# Fitting a nanobody to a surface of mixed chemistry

A site that mixes hydrophobic and charged side chains poses a chemical problem: burying the former is favorable, but stripping water from the latter is costly unless they find new partners. Here that surface belongs to the putative uridine kinase C227.14 of Schizosaccharomyces pombe, and the binder is a nanobody.

Target sequence: MALQVDAPDVSSYDELYNRAVELLKHQQRVLIGLAGGPGSGKSTLCAILAKAWNERFGSEIVKIIPMDGFHYSLEELDRFDNPEKARALRGAEWTFDADLFYSLVRLMKKITDRELYAPSFDHAIGDPVVDDICVEPKNRILIFEGNYLLLNKPPWSDACKLYDIKAYLPVEHSVARARVAHRHLVSGLCATEEEAIERTDRNDMINLTFVEKNMVTPDIVLQQLRLKTVKTSSL

Starting nanobody: QWQLVESGGGLVQAGGSLRLSCTASGFTFSRYYMGWYRQTAGNEREWVAFITWGGKTTYADSVKGRFTISRDNAKNTVYLQMNSLKPEDTAVYYCAAIYDEGYFDYWGQGTPVTVSS

Here is the predicted structure of the unmutated complex.
């Protein structure tokens, strides 16, 4: 099956761009909620799109706000009823500060004439960094990206009402499983391939299935990247 | 329920200084953007300054270099230090928190500031 995955088909990326540019004719800021489960490659796709669109527009019009920065900190997880479980299942929907996320989406939708800040996530420390991402008035397109952006559960679903465009990046489960297990091994989270696969199945694949079964209908379904064979986009 | 109480307003001569305080109660303060707004009669509220939960600050152009916003999360208090005051700064000053529903979810009752020439 060498159809859309093997072909240079970027029509969904062009559709997303064209919708965003059309909205910019009528509003100062455009919010894109870009969801994809663990292993979907959403962070890579967003970085590629932002680079391409900023070049095409001739300015830093796009800013990416990853959901990663909205993890509860490890200190906060240690205050949960079952801290060991909370740490072990980090990445599950309830281990993110969804209320803070929703508040910042509301803020950035409404307030476009001054600098605002969002948290990031530092993978070396393994924890959020407050105020690390600066959103400026020139950033007229904000791409929020993460696992749960289109989740049909408050307050995530309330944030969905604020996105101008809801985009989803699907991934085949076997591809996601392989990518996530490899990441766990390479990052040192898991010492062996067996441990990495078990963790992926017990946590990340459950989270992926949860997202797929509980999301609002996206406006655009994005074409998956071929990470090692992408000759057709600005990879 | 949230309450925001402003204080520190009053009458001051041009070139003078005032320090406004806003104390929050009924919630955990440290996770909210806090701000100061001001309003003159017959006009919409004008943004003055924001401060994030991490302490980053942003100011309206009209007050940059003269006003300083700060917060003390242990006391659930945000401050506005106003220096080099001008008659144009005369307004009712409001503290606001951005948390949930609406443009600014919680407002104080305001503290009047009058700058005489």
């Amino acid at each position: 099956m060498a159809l859309q995955v093997d072909a240079p088909d970027v029509s969904s990326y062009d559709e997303l761009y064209n919708r965003a540019v059309e909205l910019l004719k009528h509003q100062q800021r455009v919010l894109i909620g870009l969801a994809g489960g663990p292993g979907s490659g959403k962070s890579t796709l967003c970085a590629i799109l932002a680079k391409a669109w900023n070049e095409r527009f001739g300015s830093e019009i796009v800013k990416i706000i990853p959901m990663d920065g909205f993890h509860y900190s490890l200190e906060e997880l240690d205050r949960f009823d079952n801290p060991e479980k909370a740490r072990a299942l980090r990445g599950a929907e309830w281990t993110f500060d969804a209320d803070l996320f929703y508040s910042l989406v509301r803020l950035m939708k409404k307030i476009t004439d001054r600098e605002l800040y969002a948290p990031s996530f530092d993978h070396a420390i393994g924890d959020p960094v407050v105020d690390d991402i600066c959103v400026e008035p020139k950033n007229r397109i904000l791409i929020f990206e993460g696992n749960y952006l289109l989740l049909n559960k408050p307050p995530w679903s309330d944030a969905c009402k604020l996105y101008d465009i809801k985009a989803y990046l699907p991934v085949e489960h076997s591809v996601a499983r392989a990518r996530v297990a490899h990441r766990h091994l390479v990052s040192g989270l898991c010492a062996t391939e067996e441990e990495a696969i078990e963790r992926t199945d017990r946590n990340d694949m459950i989270n992926l299935t949860f997202v797929e079964k509980n999301m609002v209908t996206p406006d655009i379904v994005l074409q998956q990247l071929r990470l090692k064979t992408v000759k057709t986009s600005s990879l | 329920q949230w309450q925001l109480v402003e204080s520190g307003g009053g009458l001051v001569q041009a070139g003078g200084s005032l320090r406004l305080s806003c104390t929050a109660s009924g919630f955990t303060f440290s996770r909210y953007y806090m701000g100061w707004y001001r309003q003159t009669a017959g006009n919409e509220r004008e943004w003055v300054a924001f401060i994030t939960w991490g302490g980053k600050t942003t100011y309206a152009d009209s007050v940059k270099g003269r006003f300083t916003i700060s917060r003390d999360n242990a006391k659930n208090t945000v401050y506005l230090q106003m220096n080099s005051l001008k008659p144009e700064d005369t307004a009712v000053y409001y503290c606001a928190a951005i948390y949930d529903e609406g443009y600014f979810d919680y407002w104080g009752q305001g503290t009047p500031v009058t700058v005489s020439s």

All structures and outcomes are computed rather than measured, so every effect on binding is a prediction. Numbering is sequential along each chain and follows no antibody scheme. Swaps always alter the binder, and each variant is compared with the baseline, the best design so far.

## 1. R31→H, I98→N, Y103→V

If R31→H in CDR1 and I98→N and Y103→V in CDR3 were made, binding would probably stay equally poor. Neither design docks in a reliable orientation, so there are no contacts to interpret. The start remains the baseline.

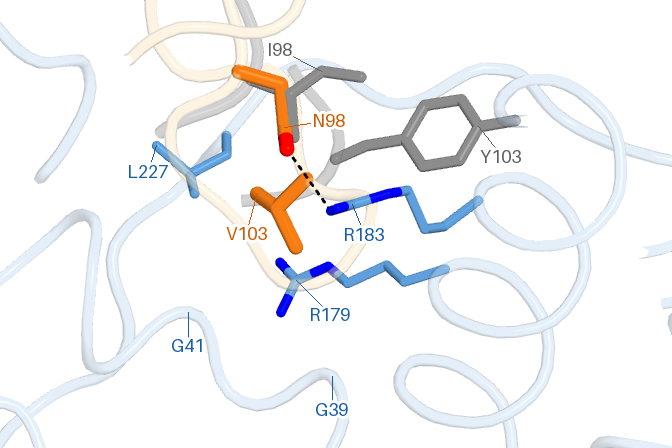
Y103→V and I98→N, with the old binder overlaid on the new pose: old side chains gray, new ones orange, and target G39, G41, R179, R183 and L227 blue. Each close-up shows one of several predicted models, with close polar atoms joined by dashes; some don't hold up in repeat predictions, and the text doesn't count them.

## 2. A97→K, Y99→D, D100→Y, Y103→S

Once CDR3 takes A97→K, Y99→D, D100→Y and Y103→S, the nanobody is predicted to bind more tightly. Its placement remains uncertain, so no contact explains the gain. This variant becomes the baseline.

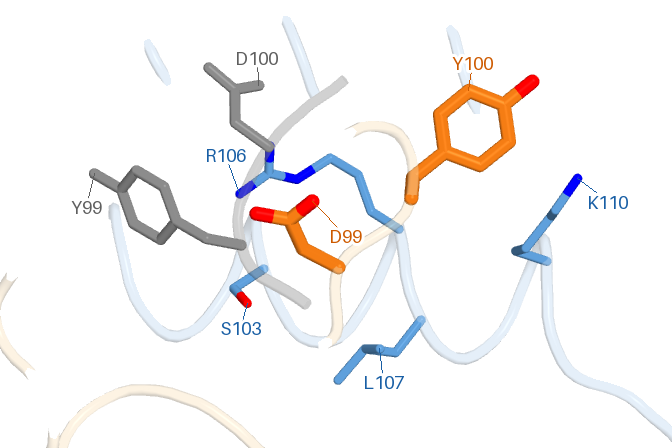
Y99→D and D100→Y, overlaid in the new pose near target S103, R106, L107 and K110.

## 3. F50→D, G54→R, G55→N, T58→Y

CDR2 is altered by F50→D, G54→R, G55→N and T58→Y, and the predicted grip loosens. Losing an aromatic ring or two flexible glycines could matter, but without a trustworthy pose that is conjecture. The swaps are dropped.

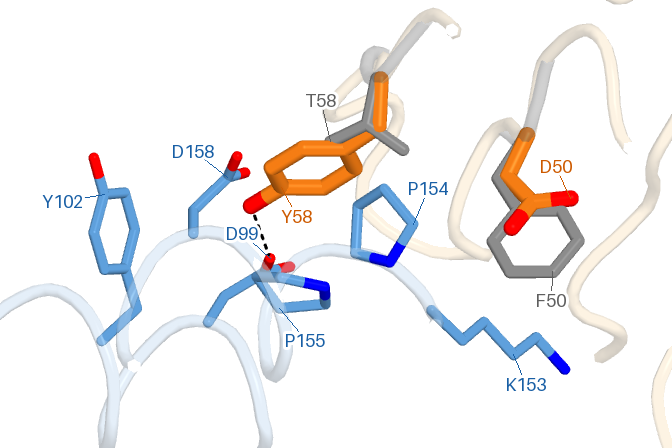
T58→Y and F50→D, overlaid in the new pose near target D99, Y102, K153 and D158.

## 4. K97→A, I98→V, D99→P, S103→D, F104→Y

For K97→A, I98→V, D99→P, S103→D and F104→Y in CDR3, the computed consequence is a gain. A credible pose emerges, with binder V98 against target L107 and binder P99 against target R106. The other three make no lasting contact. Proline may stiffen the loop into a useful shape, though no swap can be credited alone. All five are carried forward.

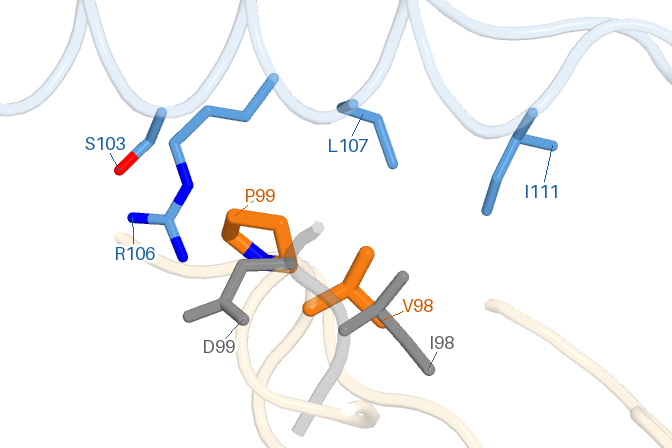
D99→P and I98→V beside target S103, R106, L107 and I111.

## 5. T58→I, V98→I

If T58→I in CDR2 and V98→I in CDR3 were made, binding would probably be about the same. Binder I58 keeps threonine's contact with target R114 and adds Y117, but I98 only grazes target L107, where valine packs. Binder T52 and W53 also lose target Y117 and L104, respectively. The baseline stands.

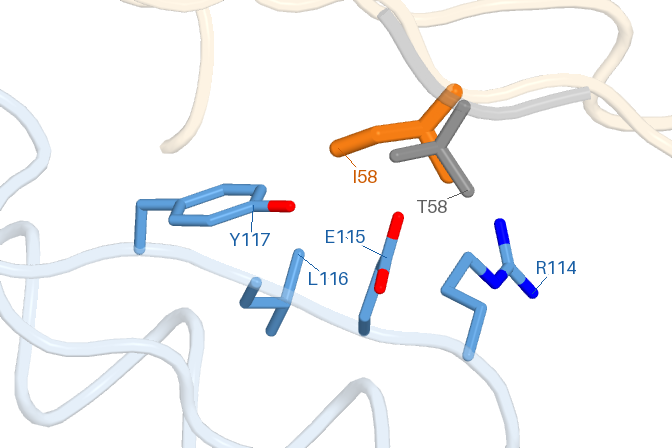
T58→I beside target R114, E115, L116 and Y117.

## 6. T58→I

Once T58→I is made alone, the nanobody is expected to bind more tightly. Position 58 shifts from target R114 to E115 and Y117, although binder T52 loses Y117. Isoleucine's larger nonpolar surface plausibly suits the tyrosine ring. The swap is kept, and the comparison suggests that V98→I cancels its benefit in variant 5.

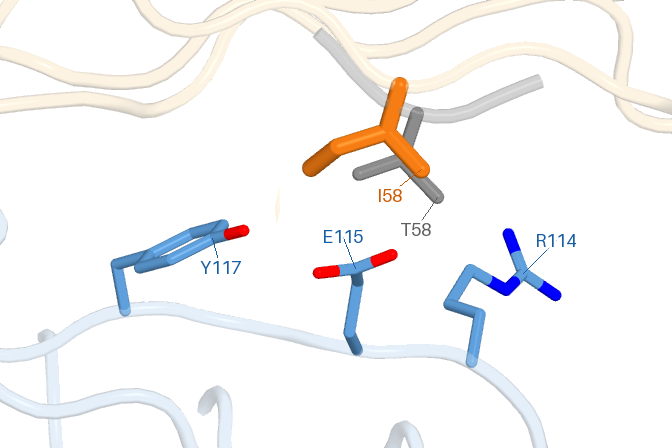
T58→I beside target R114, E115 and Y117.

## 7. Y33→W, V98→I

The binder is altered by Y33→W in CDR1 and V98→I. Its predicted grip loosens sharply, and the pose becomes unreliable. In the baseline, binder Y33 lies against target L107 and L116 and hydrogen-bonds to the Y117 backbone, while binder V98 also meets L107. Tryptophan is bulkier and lacks the hydroxyl, making it a likely but unisolated cause. Neither swap is kept.

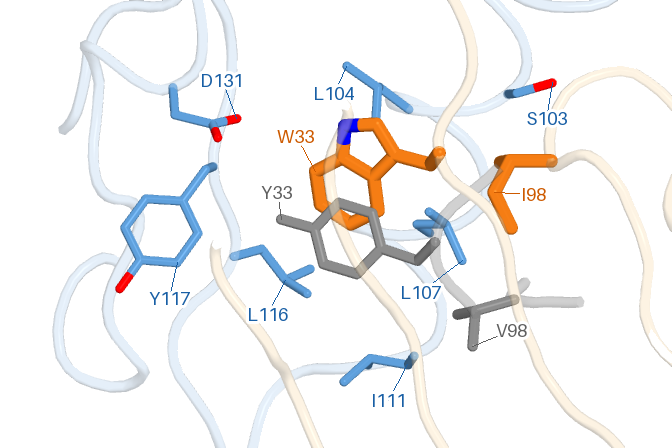
Y33→W and V98→I among target L104, L107, I111, L116 and Y117.

## 8. I58→T, D103→E

For I58→T with D103→E in CDR3, the computed consequence is a loss. Threonine gives up target E115 and Y117 for R114, and neither acid at binder position 103 holds a contact. Undoing variant 6 could account for the result. The baseline is unchanged.

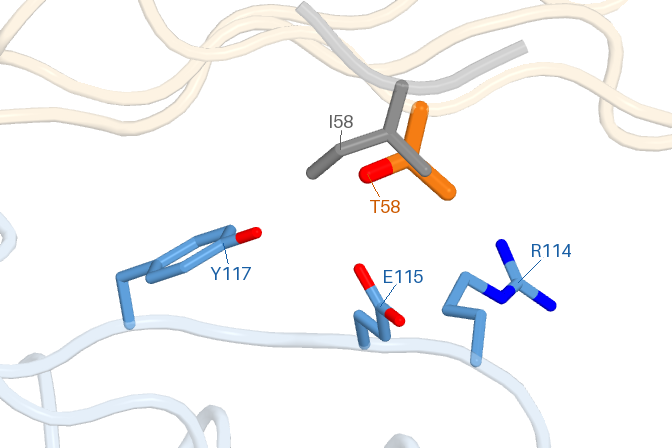
I58→T beside target R114, E115 and Y117.

## 9. F50→W, I58→T

If F50→W and I58→T were made in CDR2, binding would probably be compromised. Tryptophan covers the same target residues as phenylalanine (I111, R114 and L116), while threonine loses target Y117 and merely brushes E115. The larger ring finds no new partner, though its own effect is not isolated. Both swaps are dropped.

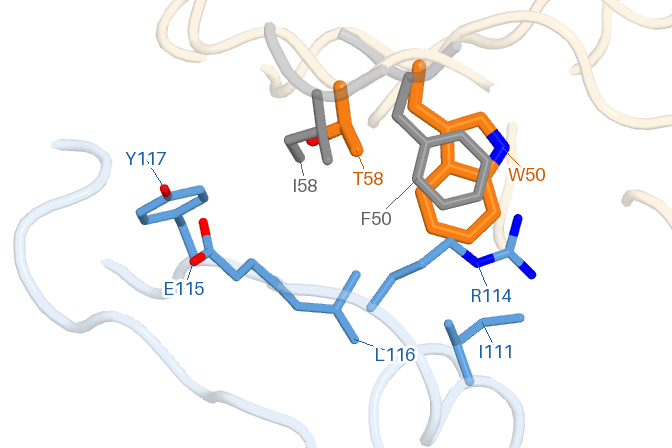
F50→W and I58→T beside target I111, R114, E115, L116 and Y117.

## 10. S30→R, Y100→E, Y104→F

Once CDR1 takes S30→R and CDR3 takes Y100→E and Y104→F, predicted binding is tighter. Binder Y100 packs against and hydrogen-bonds to target R106, whereas E100 forms a salt bridge with it. Binder T52 also regains target Y117. Positions 30 and 104 have no stable contact before or after, so charge pairing is the most direct inference. All three swaps enter the baseline.

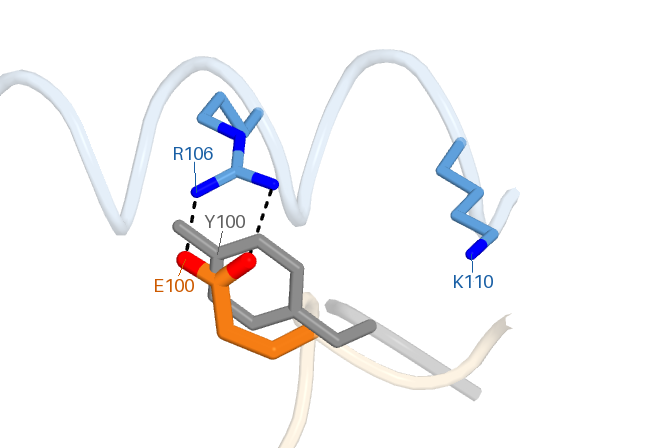
Y100→E beside target R106 and K110.

## 11. T28→E, V98→I, F104→Y

The binder is altered by T28→E in CDR1, V98→I and F104→Y, and its modelled grip loosens. Positions 28 and 104 stay unengaged, and either residue at 98 only skims target L107 and I111. Binder P99 loses its packing on L107, which may outweigh new contacts from binder W53, I58 and E100. The baseline holds.

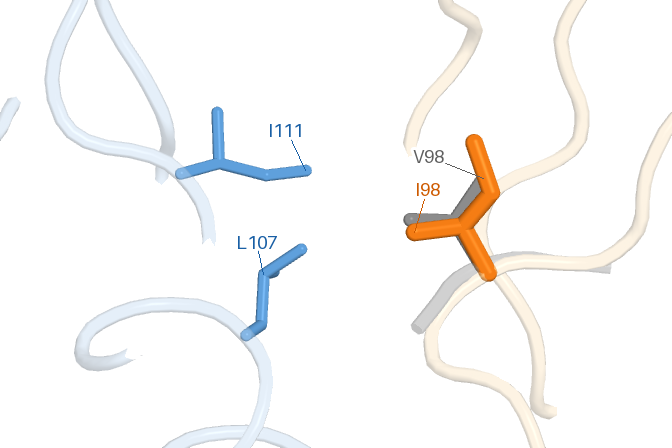
V98→I beside target L107 and I111.

## 12. V98→I

For V98→I alone, the computed consequence is a loss. Contact with target L107 and I111 remains marginal. Elsewhere, binder R30, R31 and W53 gain contacts, while F50, T52 and I58 lose target L116, Y117 and E115, respectively. The extra carbon may shift how the whole binder sits. Valine stays.

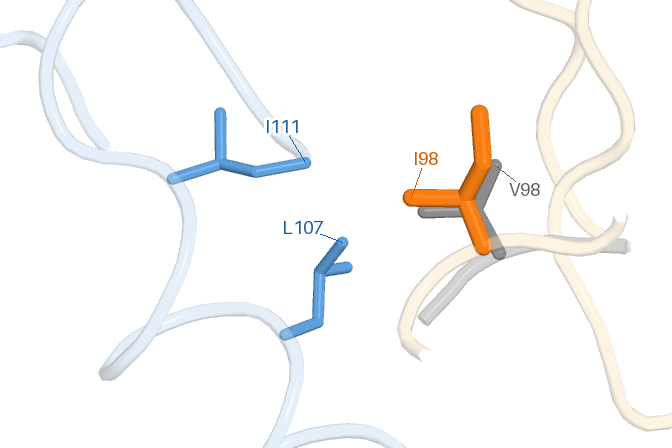
V98→I with target L107 and I111.

## 13. I58→T, E100→Y, F104→Y

If I58→T, E100→Y and F104→Y were made, binding would probably be severely compromised. Position 58 retreats from target E115 and Y117 to R114, position 100 trades its salt bridge with target R106 for simple packing, and position 104 remains unengaged. Weakening two separate anchors could explain the size of the loss. None is kept.

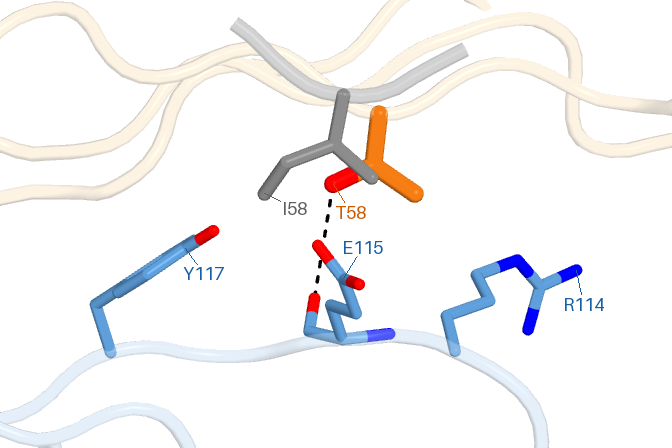
I58→T with target R114, E115 and Y117.

## 14. W53→F

Once CDR2 takes W53→F, the nanobody is predicted to bind more tightly. The baseline's tryptophan has no consistent contact, whereas phenylalanine settles against target L100 and L104, suggesting that the smaller ring fits these helical leucines better. Binder R30 gains a salt bridge to target D97, and binder R31 engages target Y72 and D99, although G54 loses a backbone hydrogen bond to target D131. F53 is carried forward.

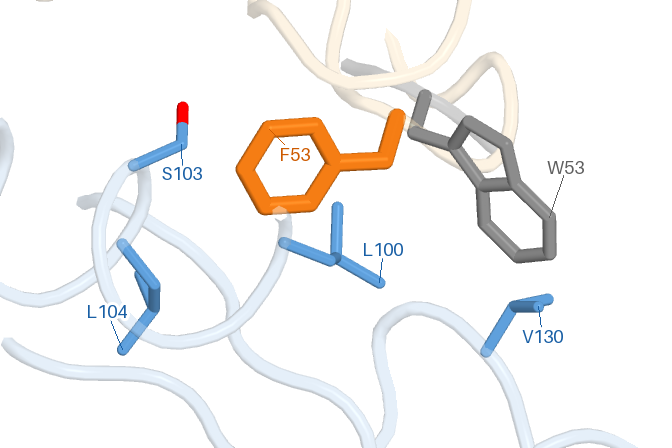
W53→F beside target L100, S103, L104 and V130.

## 15. V98→I

The new baseline is altered by V98→I, and its predicted grip loosens. Isoleucine reaches target I111 as well as L107, and binder D103 gains a salt bridge to target K110, among other additions. However, binder R31 loses target Y72, and binder T52 loses target Y117 and D131. Extra local packing apparently need not improve the overall fit. Valine stays.

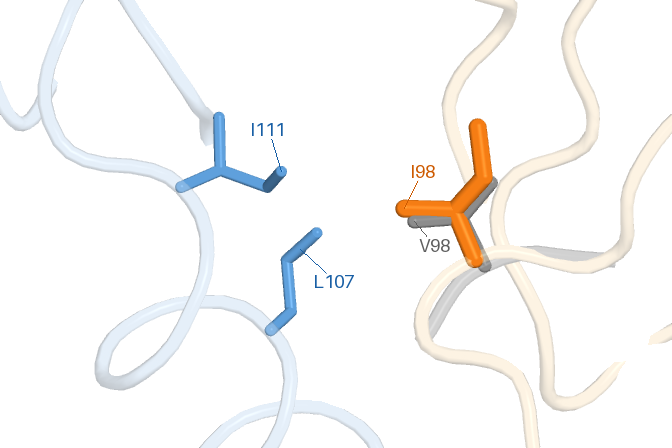
V98→I near target L107 and I111.

## 16. V98→I, Y106→S

For V98→I with Y106→S in CDR3, the computed consequence is little difference. Position 98 still rests on target L107, and binder position 106 has no steady partner either way. Binder R30, Y32 and G54 gain contacts as F50 and T52 lose some. Serine may offset isoleucine's cost indirectly, but the contacts do not show how. The baseline stands.

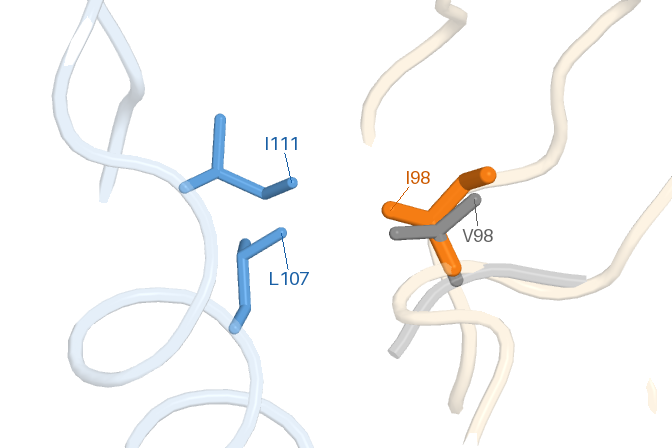
V98→I alongside target L107 and I111.

## 17. F53→L

If F53→L were made, binding would probably be almost untouched. Leucine meets target L100 and L104 just as phenylalanine does, while neighboring contacts reshuffle. This patch seems to need a moderately sized hydrophobic group, aromatic or not. The baseline keeps F53.

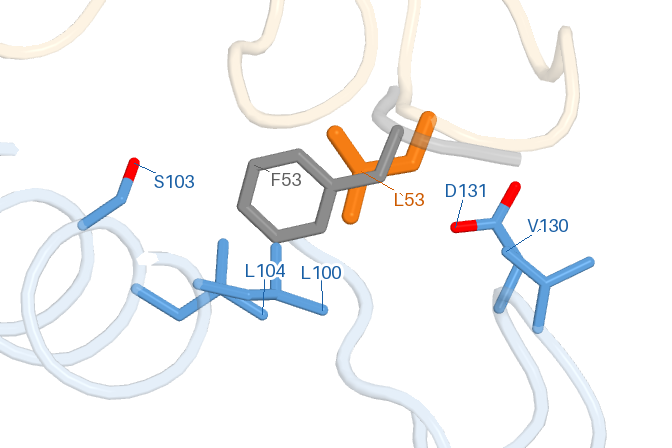
F53→L beside target L100, S103, L104, V130 and D131.

## 18. E101→P

Once CDR3 takes E101→P, the nanobody is predicted to bind slightly more tightly. Glutamate's packing and salt bridge with target R106 disappear, and proline makes no lasting contact, while binder R30 gains a salt bridge to target E76. The local contacts do not explain the gain, though proline may steady a loop whose E100 already pairs with R106. The swap is kept.

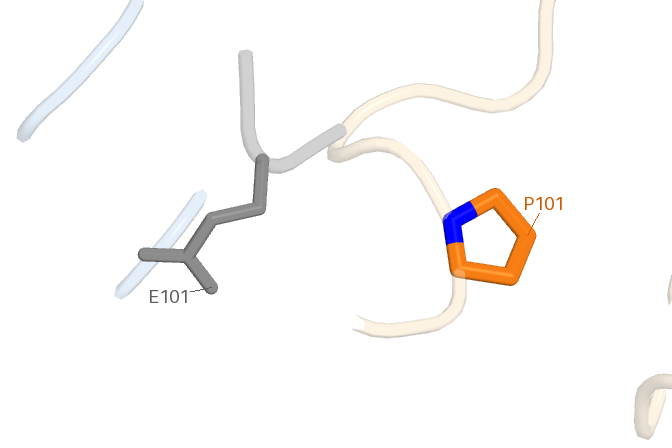
E101→P, with the old binder overlaid on the new pose and no target residue close enough to draw.

## The resulting design

Variant 18 is the best overall, with a confidently modelled interface and far better predicted binding than the start. Its net changes are S30→R, W53→F, T58→I, I98→V, Y99→P, D100→E, E101→P and Y103→D.

Final sequence: QWQLVESGGGLVQAGGSLRLSCTASGFTFRRYYMGWYRQTAGNEREWVAFITFGGKTIYADSVKGRFTISRDNAKNTVYLQMNSLKPEDTAVYYCAAVPEPGDFDYWGQGTPVTVSS

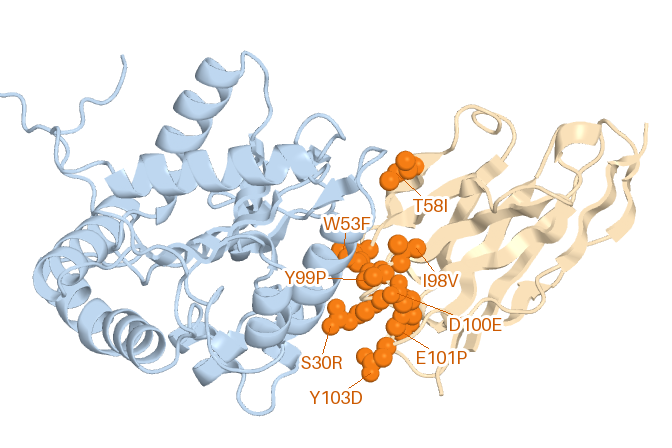
The final complex, with the target pale blue, the binder pale orange and side chains that differ from the start as orange spheres.

## What this target wants from a binder

The predictions favor a hydrophobic center built from closely fitting side chains. Binder Y33, F50, V98 and P99 together cover target L107, I111 and L116, and Y33 also hydrogen-bonds to the target backbone. Phenylalanine or leucine at binder position 53 suits target L100 and L104, and isoleucine at 58 suits target Y117.

Around that center, the models favor complementary charges. Binder E100 pairs with target R106 and K110, while binder R30 and R31 meet the acidic target residues E76, D97 and D99. Proline at binder position 101 adds a slight predicted benefit.

The predictions argue against threonine at 58, tryptophan at 53 and isoleucine at 98. Tryptophan at 33 or 50 and a return to tyrosine at 100 are also suspect, though each appears only alongside other swaps.